Mutating a minibinder against ureidoglycolate hydrolase

The target is ureidoglycolate hydrolase from Alphaproteobacteria.

Target sequence: MMQSVAIQSGISSDRFAPYGAIIDRPAQPGDRAFYSRWLGGEGLEPVFHVNNVPMTTMPALVNRLERHPHAAQCFVPLDVSRYLITVAPSRPDGSPDLEQVETFLVPGTLGVVYAPGVWHAGISVIDRAGAFAVLMWRGANDDDVFTDISPLQLMTEEGQV

Starting binder: MSLFEEYLKGLSPEEQKSVEKYFKQMVKVNLGLGLIKESDDYESSPVFIKNFIQWYRQVKASQ

Every structure and binding effect described here is predicted by computation, and none is measured.

1. The first mutant changes the binder's valine 29 to asparagine, leucine 35 to glutamate and glutamine 63 to arginine. Computed binding drops sharply. Val29, on helix 2, normally nestles among the target's Met58, Pro59, Met155 and Thr156, while Leu35, in the following loop, lies against target Met58 and Asp127. The mutant cannot be placed reliably, but polar groups probably suit this greasy patch poorly, and glutamate may repel the aspartate.

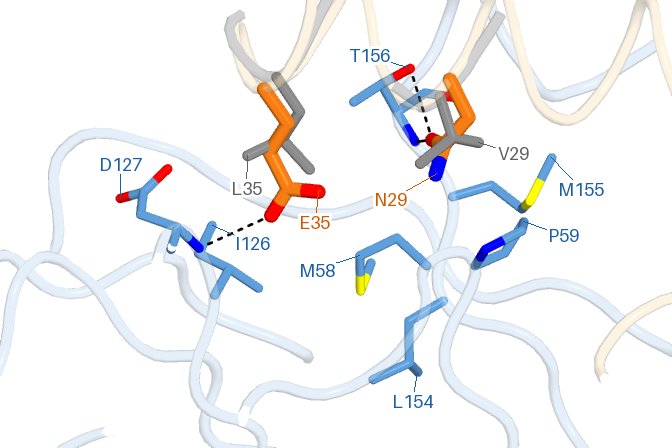
Valine 29 to asparagine and leucine 35 to glutamate near target Met58, Pro59 and Asp127, with old side chains gray, new ones orange and the target blue. In every panel, a dashed line is a polar contact in that particular model; only those that persist from model to model count as bonds in the text.

2. Valine 29 to threonine, leucine 33 to tyrosine and asparagine 51 to glycine are together predicted to diminish binding greatly. Binder Leu33 ordinarily contacts the target's Met58, Ile126 and Thr156, and its backbone hydrogen-bonds to target Arg82. No dependable pose emerges. Both helix 2 mutations bring hydroxyls into largely nonpolar surroundings, and glycine may loosen helix 3.

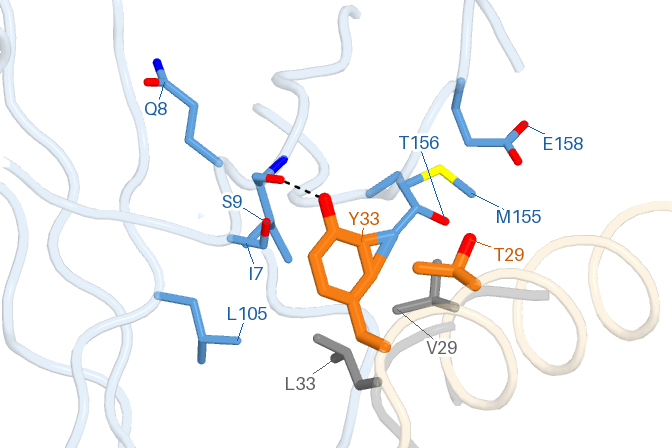
Leucine 33 to tyrosine and valine 29 to threonine, with target Ile7, Leu105, Met155 and Thr156.

3. With glycine 32 to histidine, leucine 35 to valine and tryptophan 55 to isoleucine, expected affinity falls steeply. Trp55, on binder helix 3, covers the target's Thr57 and Pro59 and hydrogen-bonds to the latter's backbone. Isoleucine has neither ring nor donor, which may matter, though the mutant's placement is too uncertain to say.

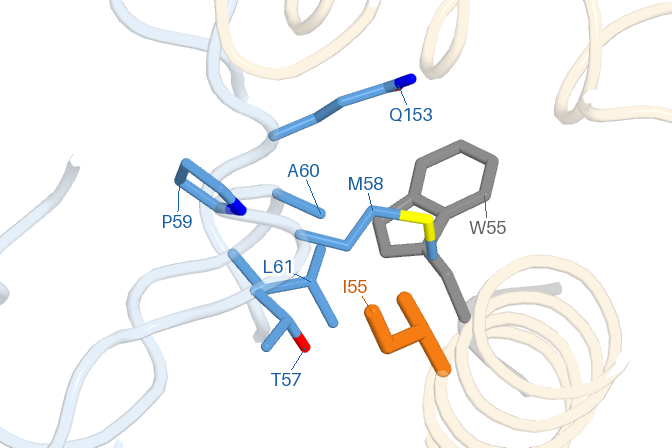
Tryptophan 55 to isoleucine, with target Thr57, Pro59 and Leu61.

4. Changing valine 29 to proline, leucine 33 to arginine and serine 62 to threonine is expected to reduce affinity severely. There is no trustworthy complex to inspect. Proline likely distorts helix 2, and arginine puts a charge where leucine met hydrophobic side chains, near the target's own Arg82.

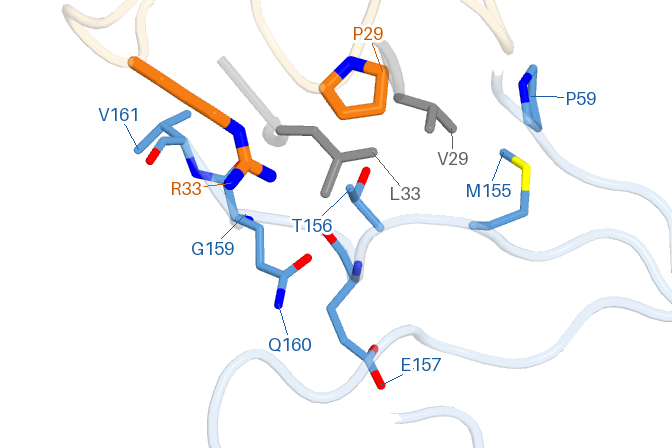
Valine 29 to proline and leucine 33 to arginine, overlaid on the incumbent's pose, with target Pro59, Met155 and Thr156.

5. Next come leucine 35 to alanine and glutamine 58 to glutamate, and computed binding goes down. The binder's Gln58 only grazes target Leu61, so I suspect the shortened loop residue, which would leave target Met58 less covered. Without a credible pose, that remains a guess.

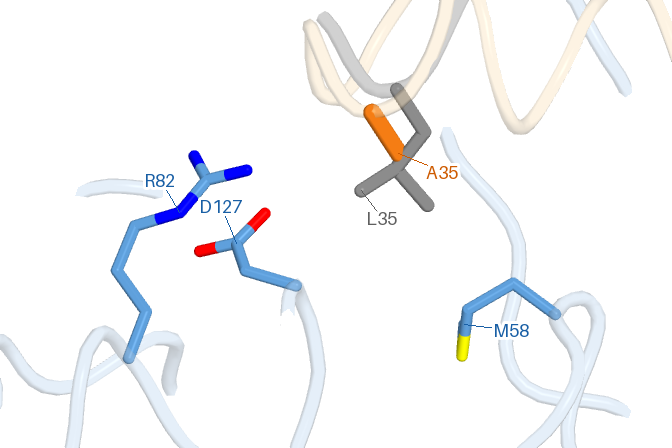
Leucine 35 to alanine, with target Met58, Arg82 and Asp127.

6. Valine 27 to alanine with tryptophan 55 to tyrosine is predicted to boost binding, and this mutant becomes the incumbent. Binder position 27 makes no lasting contact either way. Tyr55 keeps a ring against target Pro59, gives up Thr57, and trades the backbone hydrogen bond for one to target Gln153, plausibly a good partner for its hydroxyl. The binder's Gln25 now also bonds to Gln153, while its Asn51 and Val59 reach target Thr57 and Met2, respectively.

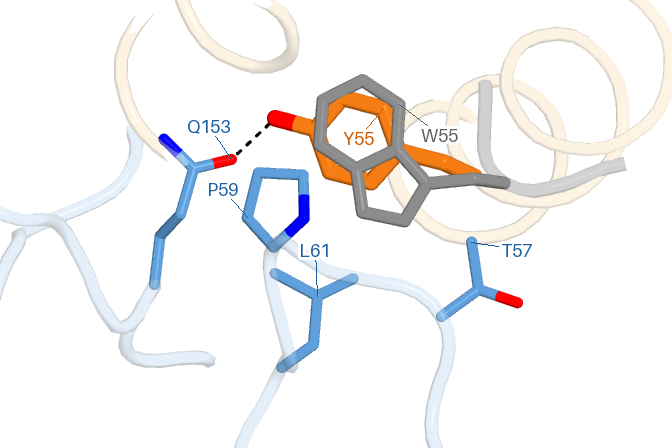
Tryptophan 55 to tyrosine, with target Thr57, Pro59, Leu61 and Gln153.

7. Computed binding goes up with glutamine 25 to isoleucine, glutamine 54 to aspartate and serine 62 to alanine, and all three carry forward. Binder Ile25 forfeits the hydrogen bond to target Gln153 but stays against Met155, whose nonpolar side chain may prefer it. In the binder's helix 3, Ala62 touches target Pro151 as serine did, and Asp54 stays clear of the interface.

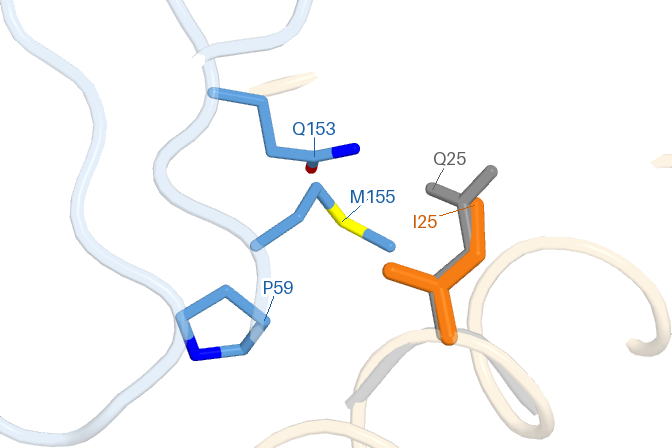
Glutamine 25 to isoleucine, with target Pro59, Gln153 and Met155.

8. Glycine 10 to threonine, methionine 26 to phenylalanine and leucine 31 to isoleucine are expected to reduce affinity substantially. Of these, only Phe26 touches the target, at Pro59. The binder's Ile25 slips from target Met155 to Val161, its Val29 loses target Met58, and its Leu33 loses target Ile126. The bulky ring may be levering helix 2 out of position.

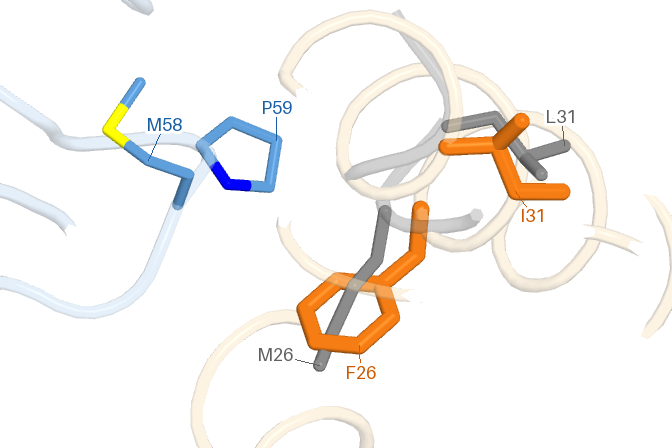
Methionine 26 to phenylalanine and leucine 31 to isoleucine, with target Met58 and Pro59.

9. This mutant takes tyrosine 22 to histidine, lysine 28 to glutamate and tyrosine 55 to histidine. Computed binding declines. Binder His55 looks well connected, hydrogen-bonding to the target's Gln153 and Pro59 backbone. Binder Glu28, however, loses lysine's backbone hydrogen bond to target Thr156 and brings negative charge toward target Glu158, which may outweigh that.

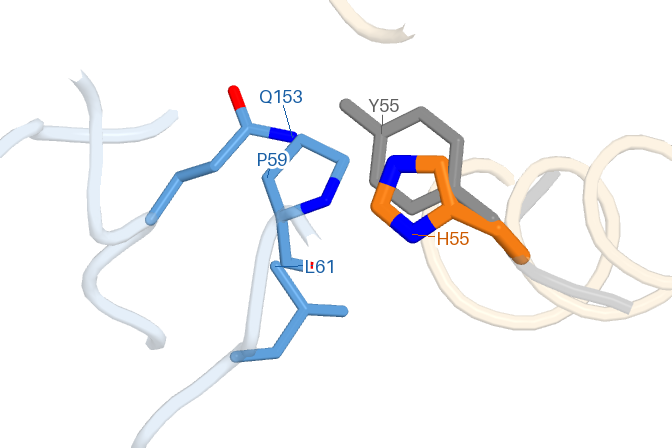
Tyrosine 55 to histidine, with target Pro59, Leu61 and Gln153.

10. Valine 19 to alanine, methionine 26 to alanine and glutamate 38 to proline are expected to enhance affinity, giving a new incumbent. Binder Ala26 still touches target Pro59, and binder Asn30 now rests against target Met58, although binder Val59 leaves target Met2. A small residue at 26 may let the helix settle, consistent with mutant 8. The other two mutations lie off the interface but could help through the fold.

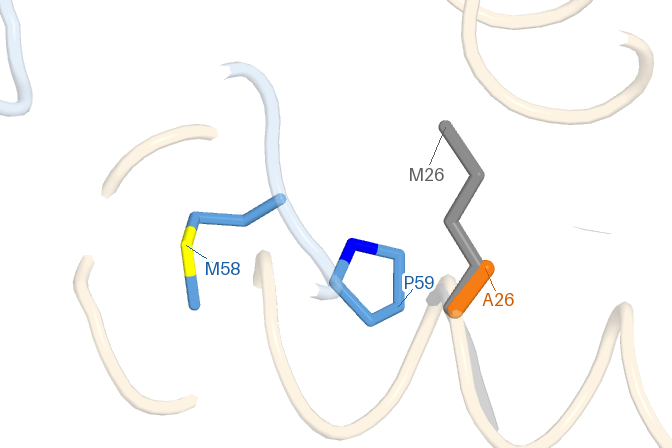
Methionine 26 to alanine, with target Met58 and Pro59.

11. Lysine 21 to histidine with isoleucine 25 to phenylalanine leaves computed binding essentially unchanged, so the incumbent stays. Binder Phe25 extends beyond target Met155 to Pro59 and Gln153, but binder Tyr55 stops nestling against Gln153. The gain and loss may cancel. His21 has no persistent partner on the target.

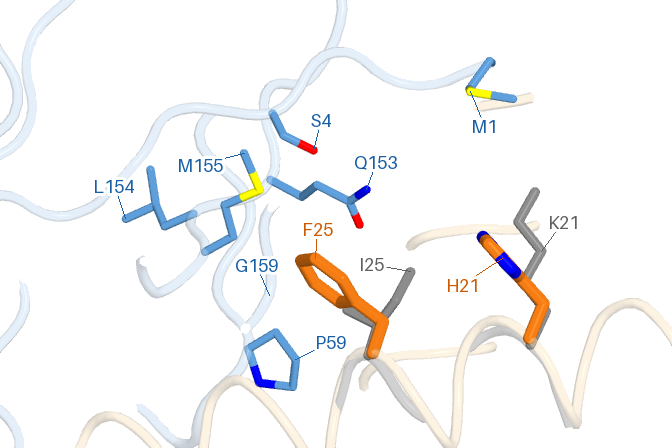
Isoleucine 25 to phenylalanine and lysine 21 to histidine, with target Pro59, Gln153 and Met155.

12. After leucine 33 to glutamine and alanine 62 to valine, computed binding plunges. The complex is not modelled with any certainty. An amide is probably a poor substitute for leucine against the target's Met58 and Ile126, and a branched valine may fit less easily beside target Pro151.

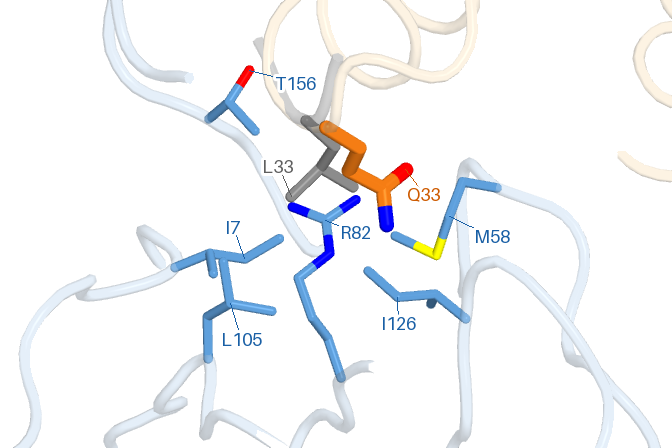
Leucine 33 to glutamine, overlaid on the incumbent's pose, with target Met58, Arg82 and Ile126.

13. Pairing valine 29 to leucine with tyrosine 55 to serine is predicted to diminish binding heavily. The pose is again unresolved. Serine can hardly replace a ring spanning the target's Pro59, Leu61 and Gln153, and leucine, though hydrophobic, may be the wrong shape between target Met58 and Met155.

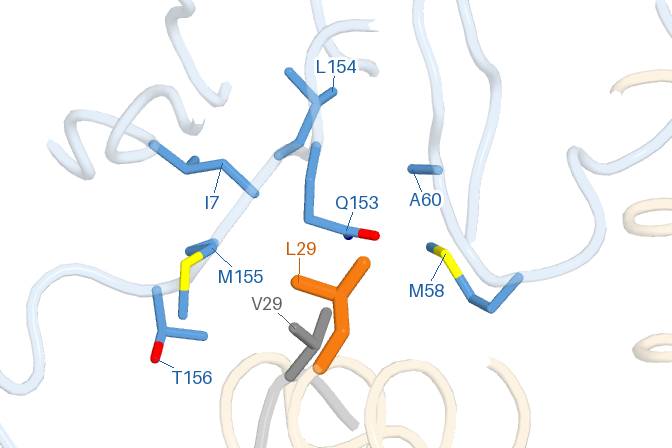
Valine 29 to leucine, with target Met58, Met155 and Thr156.

14. Isoleucine 25 to aspartate, lysine 28 to valine and alanine 62 to valine send computed binding far down. Binder Asp25 now holds a charge against target Met155. Binder Val28 loses lysine's contact with that methionine and the backbone hydrogen bond to target Thr156, and binder Asn30 no longer leans on target Met58. Val62 still meets target Pro151, so the trouble seems likelier to lie in helix 2.

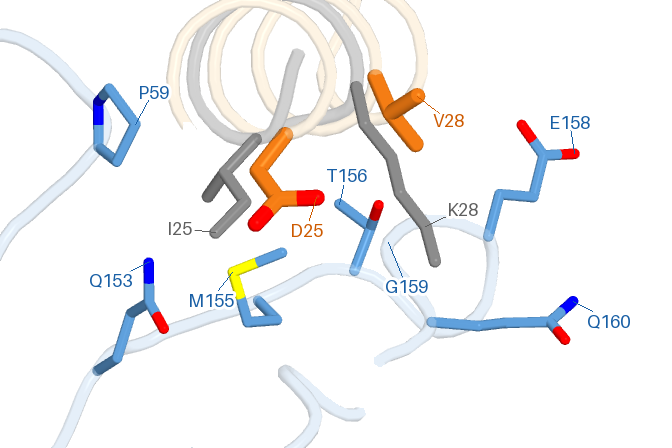
Lysine 28 to valine and isoleucine 25 to aspartate, with target Met155, Thr156 and Glu158.

15. Isoleucine 25 to glutamine and tyrosine 55 to tryptophan restore two starting residues, and expected affinity is much reduced. Binder Gln25 still touches target Met155. Binder Trp55 stays on the target's Pro59 and Gln153 but loses Leu61 and the hydrogen bond to Gln153. This supports the value of Ile25 and Tyr55 as a pair, without separating them.

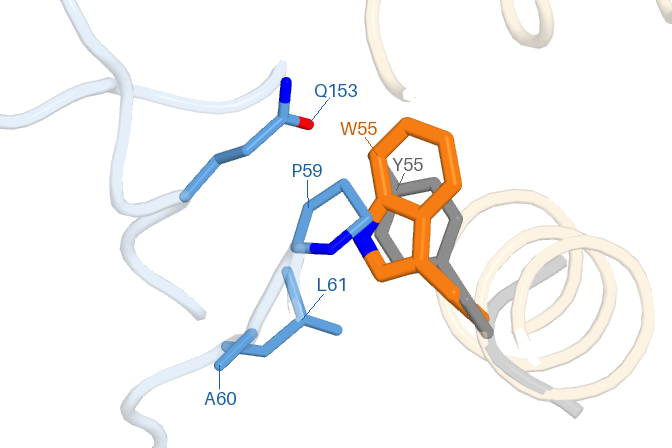
Tyrosine 55 to tryptophan, with target Pro59, Leu61 and Gln153.

16. Tyrosine 22 to phenylalanine, glycine 32 to methionine and leucine 35 to valine are predicted to diminish binding by a wide margin. Binder Met32 gains a firmer contact with target Thr156, but the shorter Val35 lets go of target Met58 and only brushes Asp127. As in mutant 5, the loop seems to need leucine's reach. Replacing the glycine may also strain the end of helix 2.

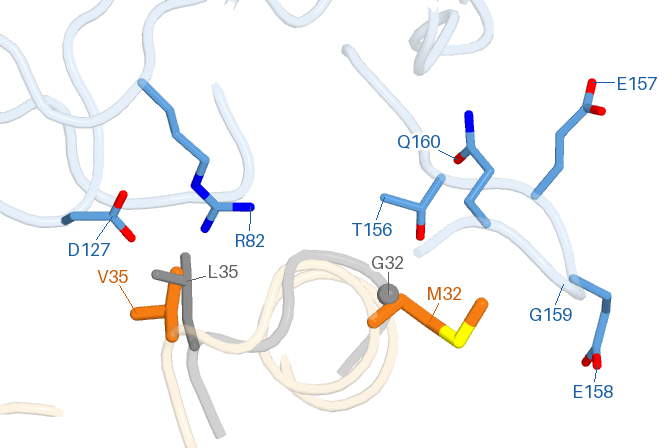
Glycine 32 to methionine and leucine 35 to valine, with target Arg82, Asp127 and Thr156.

17. With valine 29 to isoleucine, leucine 31 to alanine and leucine 33 to phenylalanine, computed binding goes down drastically. Binder Phe33 keeps leucine's contacts and adds the target's Ile7, Leu84 and Leu105, while binder Ile29 loses target Met58. The contacts do not readily explain so large a drop. Crowding is possible, as is weaker support within the binder from Ala31.

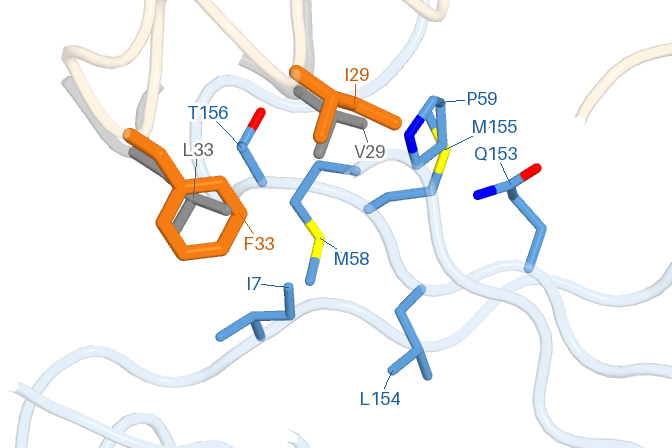
Leucine 33 to phenylalanine and valine 29 to isoleucine, with target Ile7, Met58 and Met155.

The best design is mutant 10, which also carries the mutations of mutants 6 and 7. Its interface is confidently modelled, and its predicted binding is far stronger than the starting binder's.

Final binder: MSLFEEYLKGLSPEEQKSAEKYFKIAAKVNLGLGLIKPSDDYESSPVFIKNFIDYYRQVKAAQ

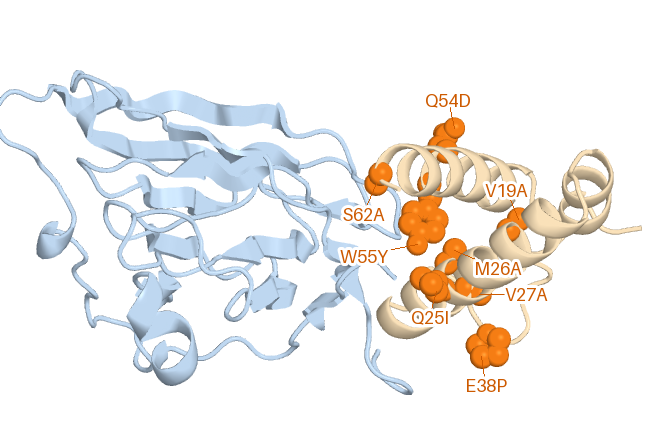
The final complex, with the target pale blue, the binder pale orange and side chains that differ from the start as orange spheres.

The predictions favor a closely fitted hydrophobic face over the target's Met58, Pro59, Ile126 and Met155, supplied by the binder's Val29, Leu33 and Leu35. Every mutant that alters one of these loses computed binding, even with conservative replacements, though each carries other mutations too. The binder also does best with a nonpolar residue at 25 (isoleucine, or phenylalanine), small ones at 26 and 62, and glycine kept at 32.

Around that core, the favored polar contacts run from binder Tyr55 to target Gln153, from binder Asn30 to the backbone of target Met58, and from the backbones of binder Lys28 and Leu33 to target Thr156 and Arg82, respectively. The models argue against polar or charged side chains in the hydrophobic face, a shorter residue at 35, a nonaromatic one at 55, and added bulk at 26, 29 or 33, even where it touches more of the target.